Q: What surface of the target does the binder cover?

A: It covers a mostly helical patch of an acyl carrier protein from Actinomycetes, where nonpolar side chains lie among acidic and basic ones. The binder is a nanobody. All structures and outcomes here come from computer models, and none has been checked by experiment.

Q: I have the two starting sequences.

Target: MPEVDEIESVVREAVGKALRTTVDDWPVDRPLSEVPDGLFDSLAKLETVGLIERALATGPLAMDDAAAEFGTIASITSWVAGRT

Nanobody: QVQLQESGGGLVQPGGSLRLSCAASGSTSSIYRMGWYRQVPGKERELVATIASGGSTKFADSARGRFTISRGNAKNTVYLQMNNLKPEDTAVYYCWSFSFYFFGDDTWGQGTQVTVSS

Backbone model:
Amino acid sequence: MPEVDEIESVVREAVGKALRTTVDDWPVDRPLSEVPDGLFDSLAKLETVGLIERALATGPLAMDDAAAEFGTIASITSWVAGRT
Amino acid sequence: QVQLQESGGGLVQPGGSLRLSCAASGSTSSIYRMGWYRQVPGKERELVATIASGGSTKFADSARGRFTISRGNAKNTVYLQMNNLKPEDTAVYYCWSFSFYFFGDDTWGQGTQVTVSS
């Protein structure tokens, strides 16, 4: 099973790729809704999930259950951890 | 771009062992996870084992306890040690890698045949 630190690192990489930037300095509890210009939208969330699925070799994750969990890096990390 | 080259397949009797190797070349610094899938004709490819750059591993249930996966320190090489092989392990084994390059990139090797037969 992957460690939580590995999962967080994958989440940060996936979010950063979906946003075309880095989120290495983004606090884990800071709302991703604060990303400028609404860039962390529904499409970015789908792309983020797709990257996480491949990076962790999880198979499909249940995206519809994830809508409430995609508020922060911490909540995405917890959501992924519960499914791996 | 990444290229993958498998080796080590072949014919082995039940209970025997094989070691598969996969060497990655090209743009390898962005590879996050490497490993092995296998495919029996007429069926979908299935995961066998993978290893992340940080060392965490994942195995299919059918491989757990019999197979181990490791990577070489001197090169971008991943090894699959397969012990106590059974006829149902007969398949084409594909090396696979995932990188965060671009928007996520999966690369597949050409495959190496493993045949377990008495």
């Amino acid at each position: 099973m992957p460690e939580v630190d590995e999962i967080e690192s994958v989440v940060r990489e996936a979010v950063g790729k979906a946003l075309r930037t880095t989120v290495d300095d983004w606090p884990v509890d800071r709302p991703l809704s604060e990303v400028p210009d609404g860039l962390f939208d529904s499409l970015a969330k789908l792309e983020t999930v797709g990257l996480i699925e491949r990076a962790l070799a999880t198979g499909p994750l249940a995206m519809d259950d994830a809508a409430a969990e995609f508020g922060t890096i911490a909540s995405i990390t917890s959501w992924v951890a519960g499914r791996t | 771009q990444v290229q993958l080259q498998e080796s080590g397949g072949g014919l082995v009797q039940p209970g025997g062992s094989l070691r598969l190797s996969c060497a990655a070349s090209g743009s390898t610094s962005s590879i996050y996870r490497m490993g092995w899938y296998r495919q029996v004709p007429g069926k979908e490819r299935e995961l066998v084992a993978t290893i992340a750059s940080g060392g965490s591993t994942k195995f299919a249930d059918s491989a757990r306890g019999r197979f181990t996966i490791s990577r070489g320190n001197a090169k971008n090489t991943v090894y699959l040690q397969m012990n106590n092989l059974k006829p149902e392990d007969t398949a084409v084994y594909y090396c696979w890698s995932f990188s965060f390059y671009f928007f996520g990139d999966d690369t597949w090797g050409q495959g190496t045949q493993v045949t377990v037969s008495s």

How are positions counted?

A: Sequentially along each chain, without an antibody numbering scheme. Each candidate alters the nanobody and is compared with the running best, initially the starting design.

Q: What does Y32->R + T57->L do?

A: Predicted binding is sharply reduced, and no reliable bound arrangement emerges. In the starting design, Y32 in CDR1 hydrogen-bonds to the target's E6 and lies against V10 and A55, while T57 in CDR2 only grazes the target's M1. Losing the tyrosine is the likelier cause, though the two changes are not separated.

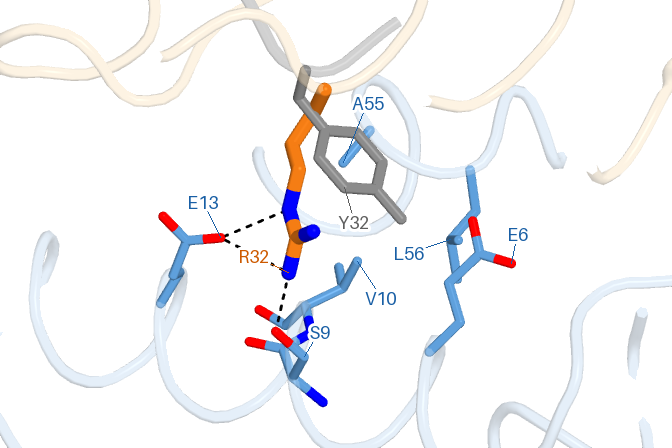
Y32->R is shown near the target's E6, V10 and A55, with the old side chain gray, the new one orange and target residues blue. Only one of the repeated predictions is pictured each time, with dashes for its possible hydrogen bonds; the text follows the consensus of the predictions, so the two can differ.

Q: What about R33->W, also in CDR1?

A: It is predicted to diminish binding greatly, leaving the placement uncertain. R33 forms a salt bridge with the target's E6, hydrogen-bonds to the backbone of A55 and rests on L56. Tryptophan has neither the charge nor the flexible reach, which probably explains the loss.

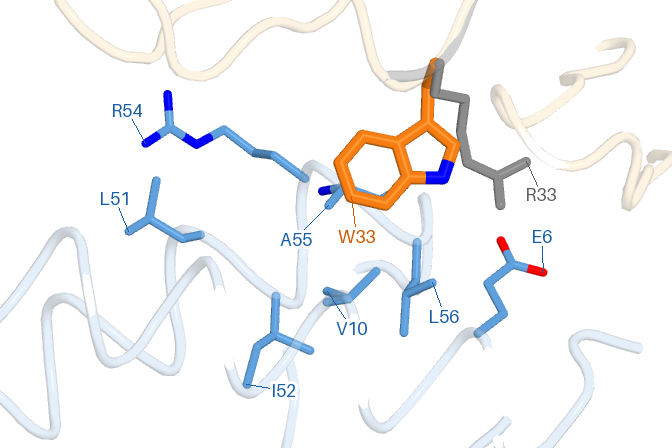
R33->W is laid onto the earlier design's pose, near the target's E6, A55 and L56.

Q: And S53->N + S56->G in CDR2?

A: Predicted binding falls steeply, with no dependable pose. S53 has no lasting contact with the target, but S56 hydrogen-bonds to its E6. Glycine removes that hydroxyl and may loosen the loop, although the asparagine could also contribute.

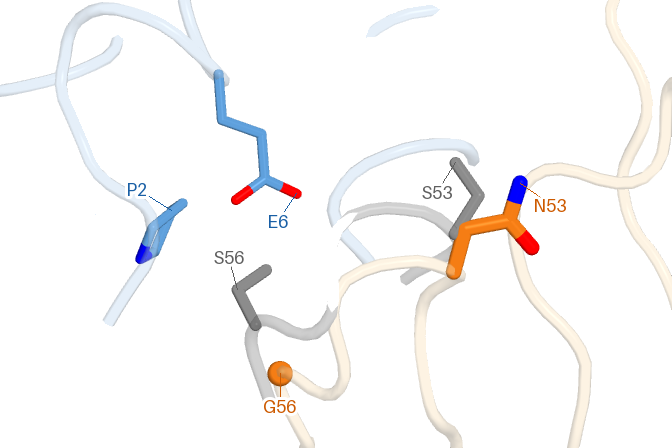
S53->N + S56->G is shown with the target's P2 and E6.

Q: How does F100->L in CDR3 fare?

A: Predicted binding is much reduced, and the nanobody finds no clear position. F100 lies against the target's E13, K17, L51 and A55, and its backbone hydrogen-bonds to K17. Leucine is also hydrophobic, but is presumably too small to cover this surface as a flat ring does.

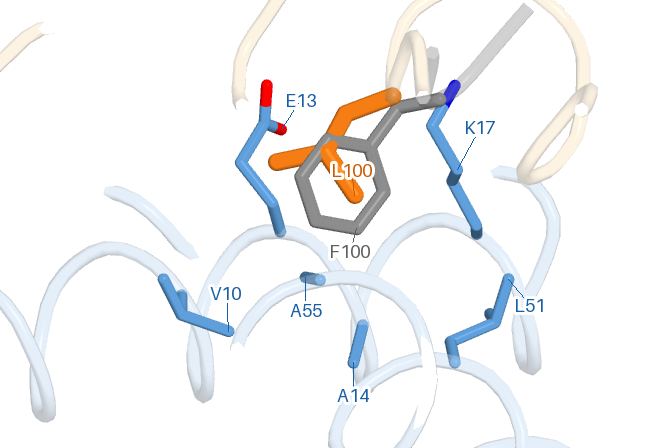
F100->L is shown among the target's E13, K17, L51 and A55.

Q: What happens with K58->G + F98->Y?

A: The pair is predicted to diminish binding severely, and the modelled complex becomes unreliable. K58 in CDR2 leans on the target's A57, and F98 in CDR3 sits against L51, R54 and A55. An added hydroxyl may be unwelcome in that largely nonpolar spot, or glycine may unsettle CDR2.

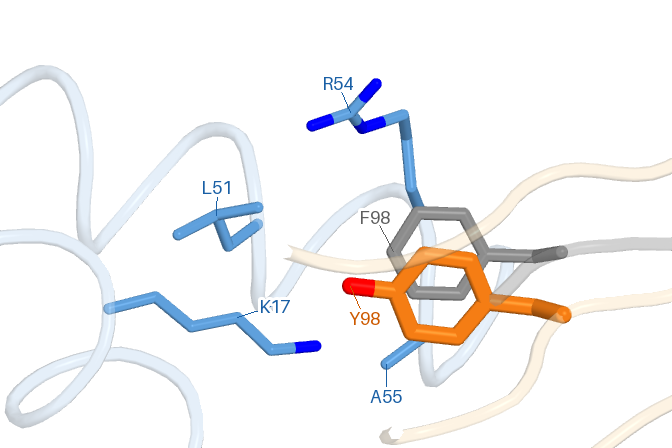
F98->Y is shown beside the target's L51, R54 and A55.

Q: What does S56->K do?

A: Predicted binding drops heavily, with no trustworthy pose. Lysine might seem a natural partner for the target's acidic E6, but it displaces a serine that already hydrogen-bonds there. The short hydroxyl side chain apparently suits the geometry better.

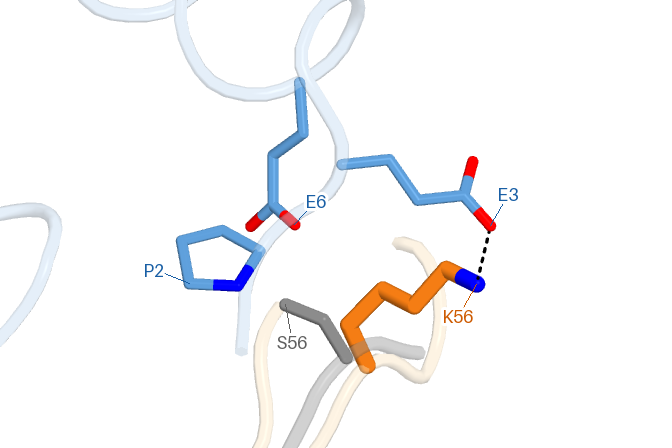
S56->K is shown near the target's P2, E3 and E6.

Q: And Y32->W?

A: Predicted binding is greatly reduced, and the docking is again uncertain. Tryptophan stays aromatic, but it is bulkier and lacks the tyrosine hydroxyl. It probably cannot both bond to the target's E6 and fit against V10 and A55.

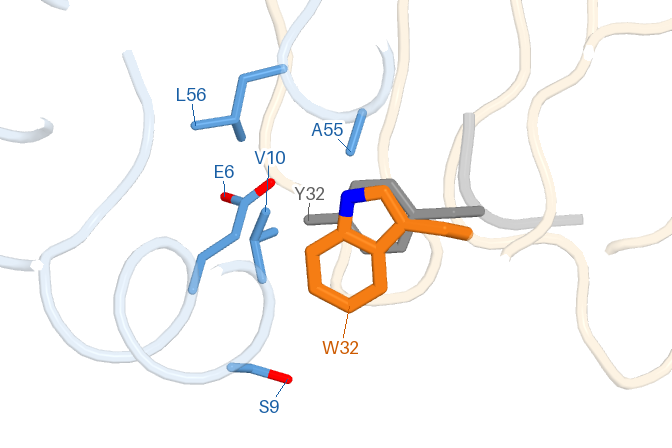
Y32->W is shown with the target's E6, V10 and A55.

Q: What comes of Y101->E in CDR3?

A: Predicted binding is improved, and this candidate becomes the running best. Neither tyrosine nor glutamate holds a steady contact with the target, so direct contacts do not explain the gain. The backbone of the nanobody's G104 picks up a hydrogen bond to the target's R54, which suggests that the loop settles differently.

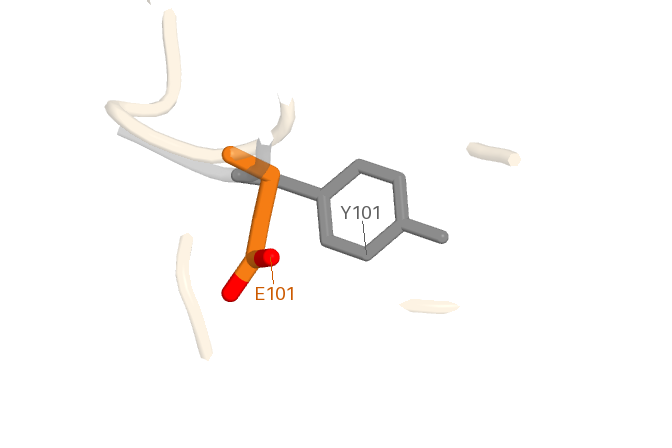
Y101->E is shown with no target residue close enough to be drawn.

Q: With E101 in place, what about Y32->N + T57->R?

A: This is predicted to diminish binding drastically, and no convincing pose remains. Asparagine can form hydrogen bonds, but lacks the ring that Y32 sets against the target's V10 and A55, and may not reach E6. T57 merely brushes the target's M1, yet a penalty from arginine there cannot be excluded.

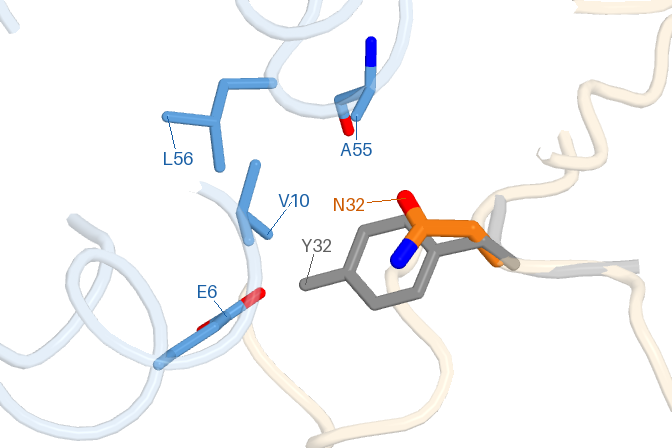
Y32->N is shown near the target's E6, V10 and A55.

Q: How about F100->W + F103->Y?

A: The pair is predicted to boost binding, and both changes join the running best. W100 covers the same target residues as F100 now does, namely V10, E13, A14, K17, L51 and A55, and restores a backbone hydrogen bond to K17 that the running best lacked. F103 lies against K17 and R20, whereas Y103 stays on R20 and hydrogen-bonds to it. The broader ring and the added hydroxyl could each help, so neither gets sole credit.

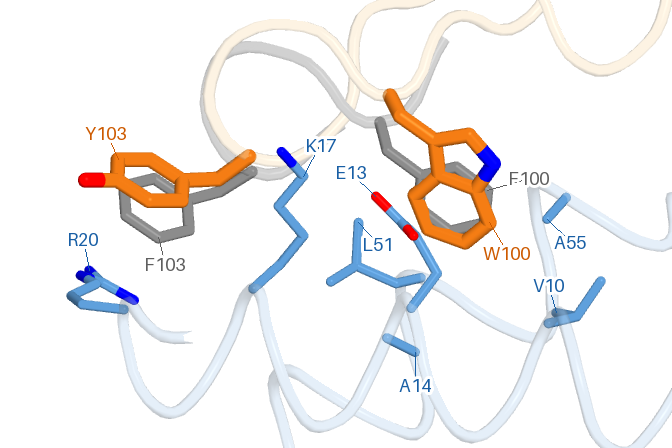
F100->W + F103->Y is shown with the target's V10, E13, A14, K17, R20, L51 and A55.

Q: What does F98->W + G104->I do?

A: Predicted binding is reduced, so neither change is kept. W98 still meets the target's L51, R54 and A55, but I104 loses glycine's backbone hydrogen bond to R54. Elsewhere, the nanobody's R33 loses its salt bridge to E6, Y32 no longer presses on E6, and T57 loses a backbone bond to M1. New contacts with the target's P2, L51 and A57 suggest a shifted fit that does not make up for these losses.

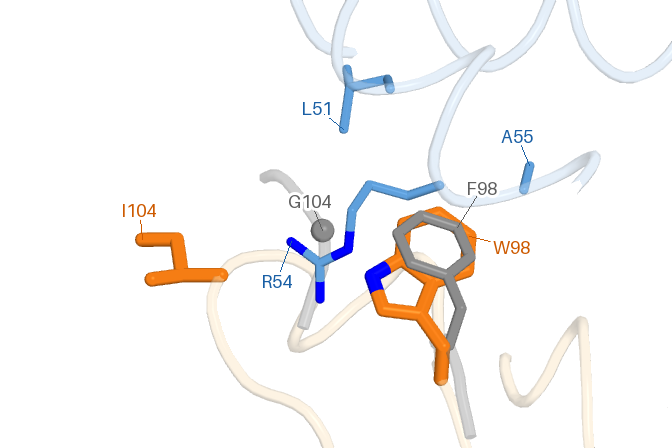
F98->W + G104->I is shown beside the target's L51, R54 and A55.

Q: And R33->M + W100->F?

A: Predicted binding is far lower, with no settled pose. Methionine cannot reproduce the salt bridge from R33 to the target's E6, or its side-chain hydrogen bonding. Phenylalanine at 100 supports a pose in earlier designs, so losing arginine is the stronger suspect.

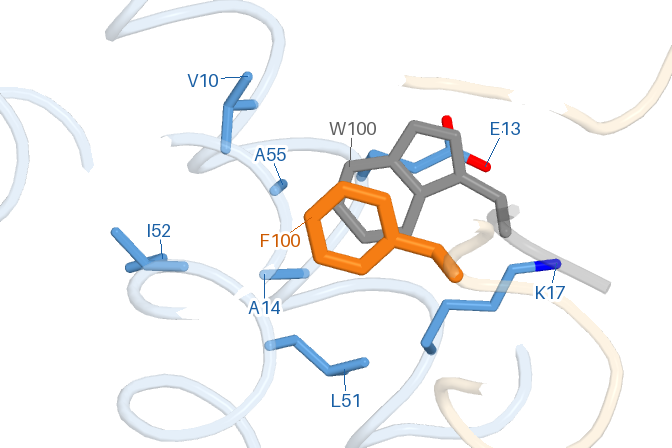
W100->F is laid onto the earlier design's pose, among the target's V10, A14, K17 and L51.

Q: What about T57->M + K58->T?

A: Predicted binding is essentially unchanged, and the running best stands. M57 only skims the target's M1, where T57 makes a backbone-to-backbone hydrogen bond. T58 lightly touches L56 and A57, where K58 rests on A57. These peripheral contacts seem to matter little.

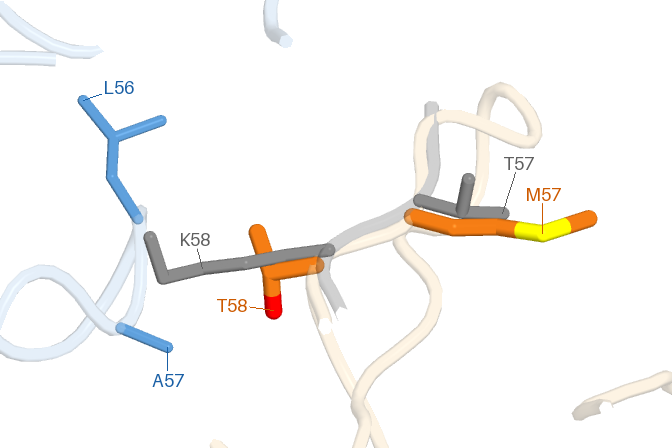
T57->M + K58->T is shown near the target's L56 and A57.

Q: How does F102->P + D105->E in CDR3 fare?

A: Predicted binding is improved, and both changes are carried forward. Before and after, position 102 scarcely reaches the target's K17, and position 105 scarcely reaches R54. However, the nanobody's E101 now forms a salt bridge with K17, while also approaching the like-charged E13. The backbone bonds from W100 to K17 and from T57 to M1 disappear, as does the packing of Y32 on E6. Proline may shape the loop to present E101, but that is an inference from a paired change.

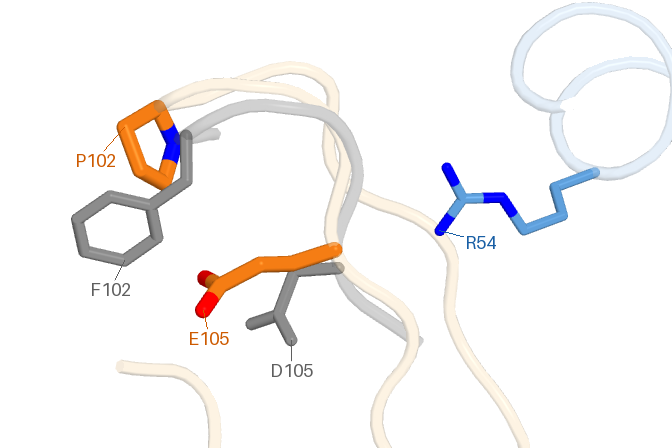
F102->P + D105->E is shown with the target's R54.

Q: What does D106->A in CDR3 do?

A: It is predicted to diminish binding. D106 forms a salt bridge with the target's R54, whereas alanine keeps no steady contact. A small, uncharged side chain apparently leaves that arginine with less support.

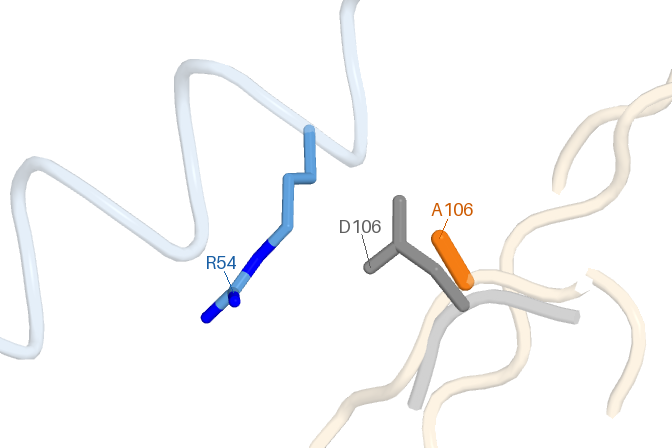
D106->A is shown beside the target's R54.

Q: And F98->W by itself?

A: Predicted binding is strongly reduced. Tryptophan touches the same target residues as phenylalanine, L51, R54 and A55, so the contacts alone do not explain it. The larger ring may fit poorly. The drop exceeds that seen alongside G104->I, but the running best differs between the two comparisons.

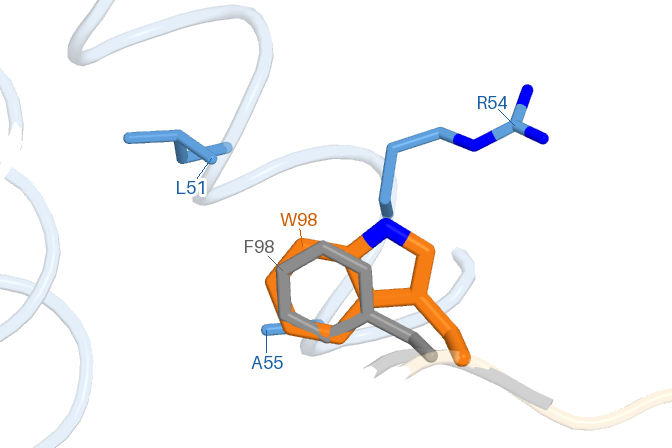
F98->W is shown against the target's L51, R54 and A55.

Q: What about D106->E?

A: Predicted binding is about the same, and D106 stays. Glutamate lies against the target's R54 without making aspartate's salt bridge. Taken with the alanine result, this suggests that an acidic side chain in contact with R54 is enough, even without that exact bond.

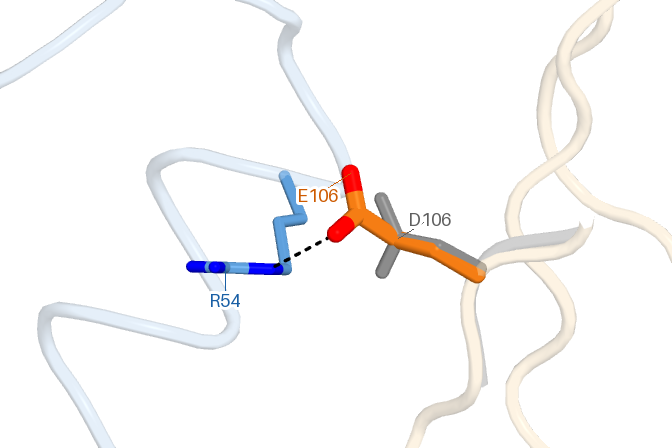
D106->E is shown next to the target's R54.

Q: What happens with S56->R + W100->F?

A: Predicted binding is reduced, and the running best is retained. R56 replaces serine's hydrogen bond to the target's E6 with a salt bridge and also contacts E3, so a long basic residue can be accommodated here in this design. F100 keeps most of tryptophan's contacts but loses the target's L51. That smaller footprint may be the cost, though either change could be responsible.

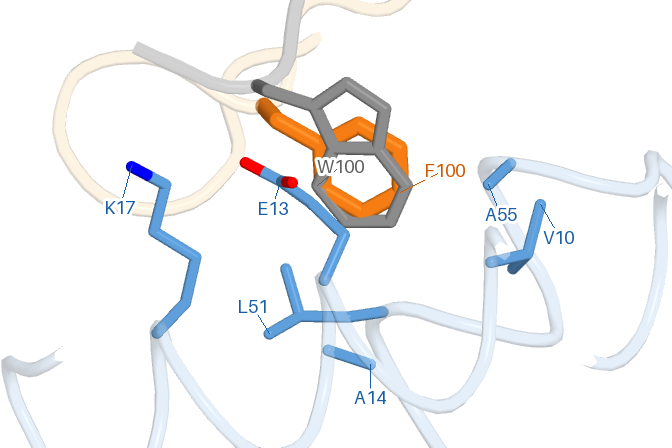
W100->F is shown among the target's V10, E13, A14, K17, L51 and A55.

Q: Which design is best overall?

A: It is the one carrying F100->W + Y101->E + F102->P + F103->Y + D105->E, all in CDR3. Its predicted binding is greatly improved over the start, and its interface is modelled with confidence.

Final nanobody: QVQLQESGGGLVQPGGSLRLSCAASGSTSSIYRMGWYRQVPGKERELVATIASGGSTKFADSARGRFTISRGNAKNTVYLQMNNLKPEDTAVYYCWSFSWEPYGEDTWGQGTQVTVSS

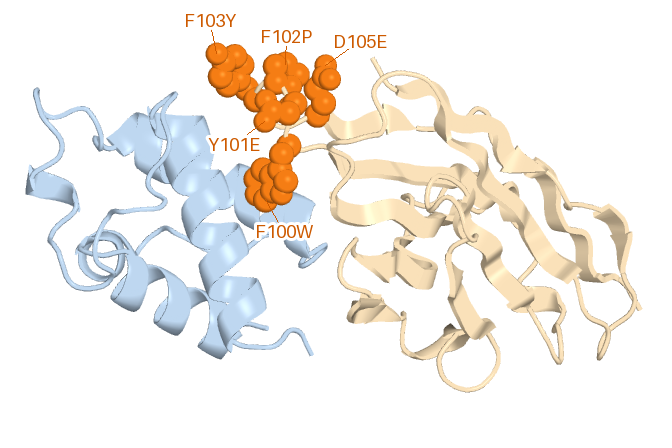
The whole final complex is shown with the target pale blue, the binder pale orange and the side chains that differ from the start as orange spheres.

Q: So what does this target want from a binder?

A: The predictions favor a polar cluster around the target's E6: tyrosine at nanobody position 32, arginine at 33 and serine at 56. Over the nonpolar patch formed by the target's V10, A14, L51 and A55, they favor aromatic rings of particular sizes, with phenylalanine at 98 and tryptophan at 100.

For the target's basic residues, the preferred design places E101 by K17, Y103 against R20, and an acidic residue at 106 by R54, which the nanobody's W96 also contacts. P102 and E105 are favored as a pair, possibly through loop shape, while 57 and 58 tolerate some variation.

The predictions argue against replacing Y32, R33 or S56, enlarging F98, shrinking position 100 to leucine, or swapping the acid at 106 for alanine. They also caution against assuming that an opposite charge or a bigger ring helps, since each must fit its site.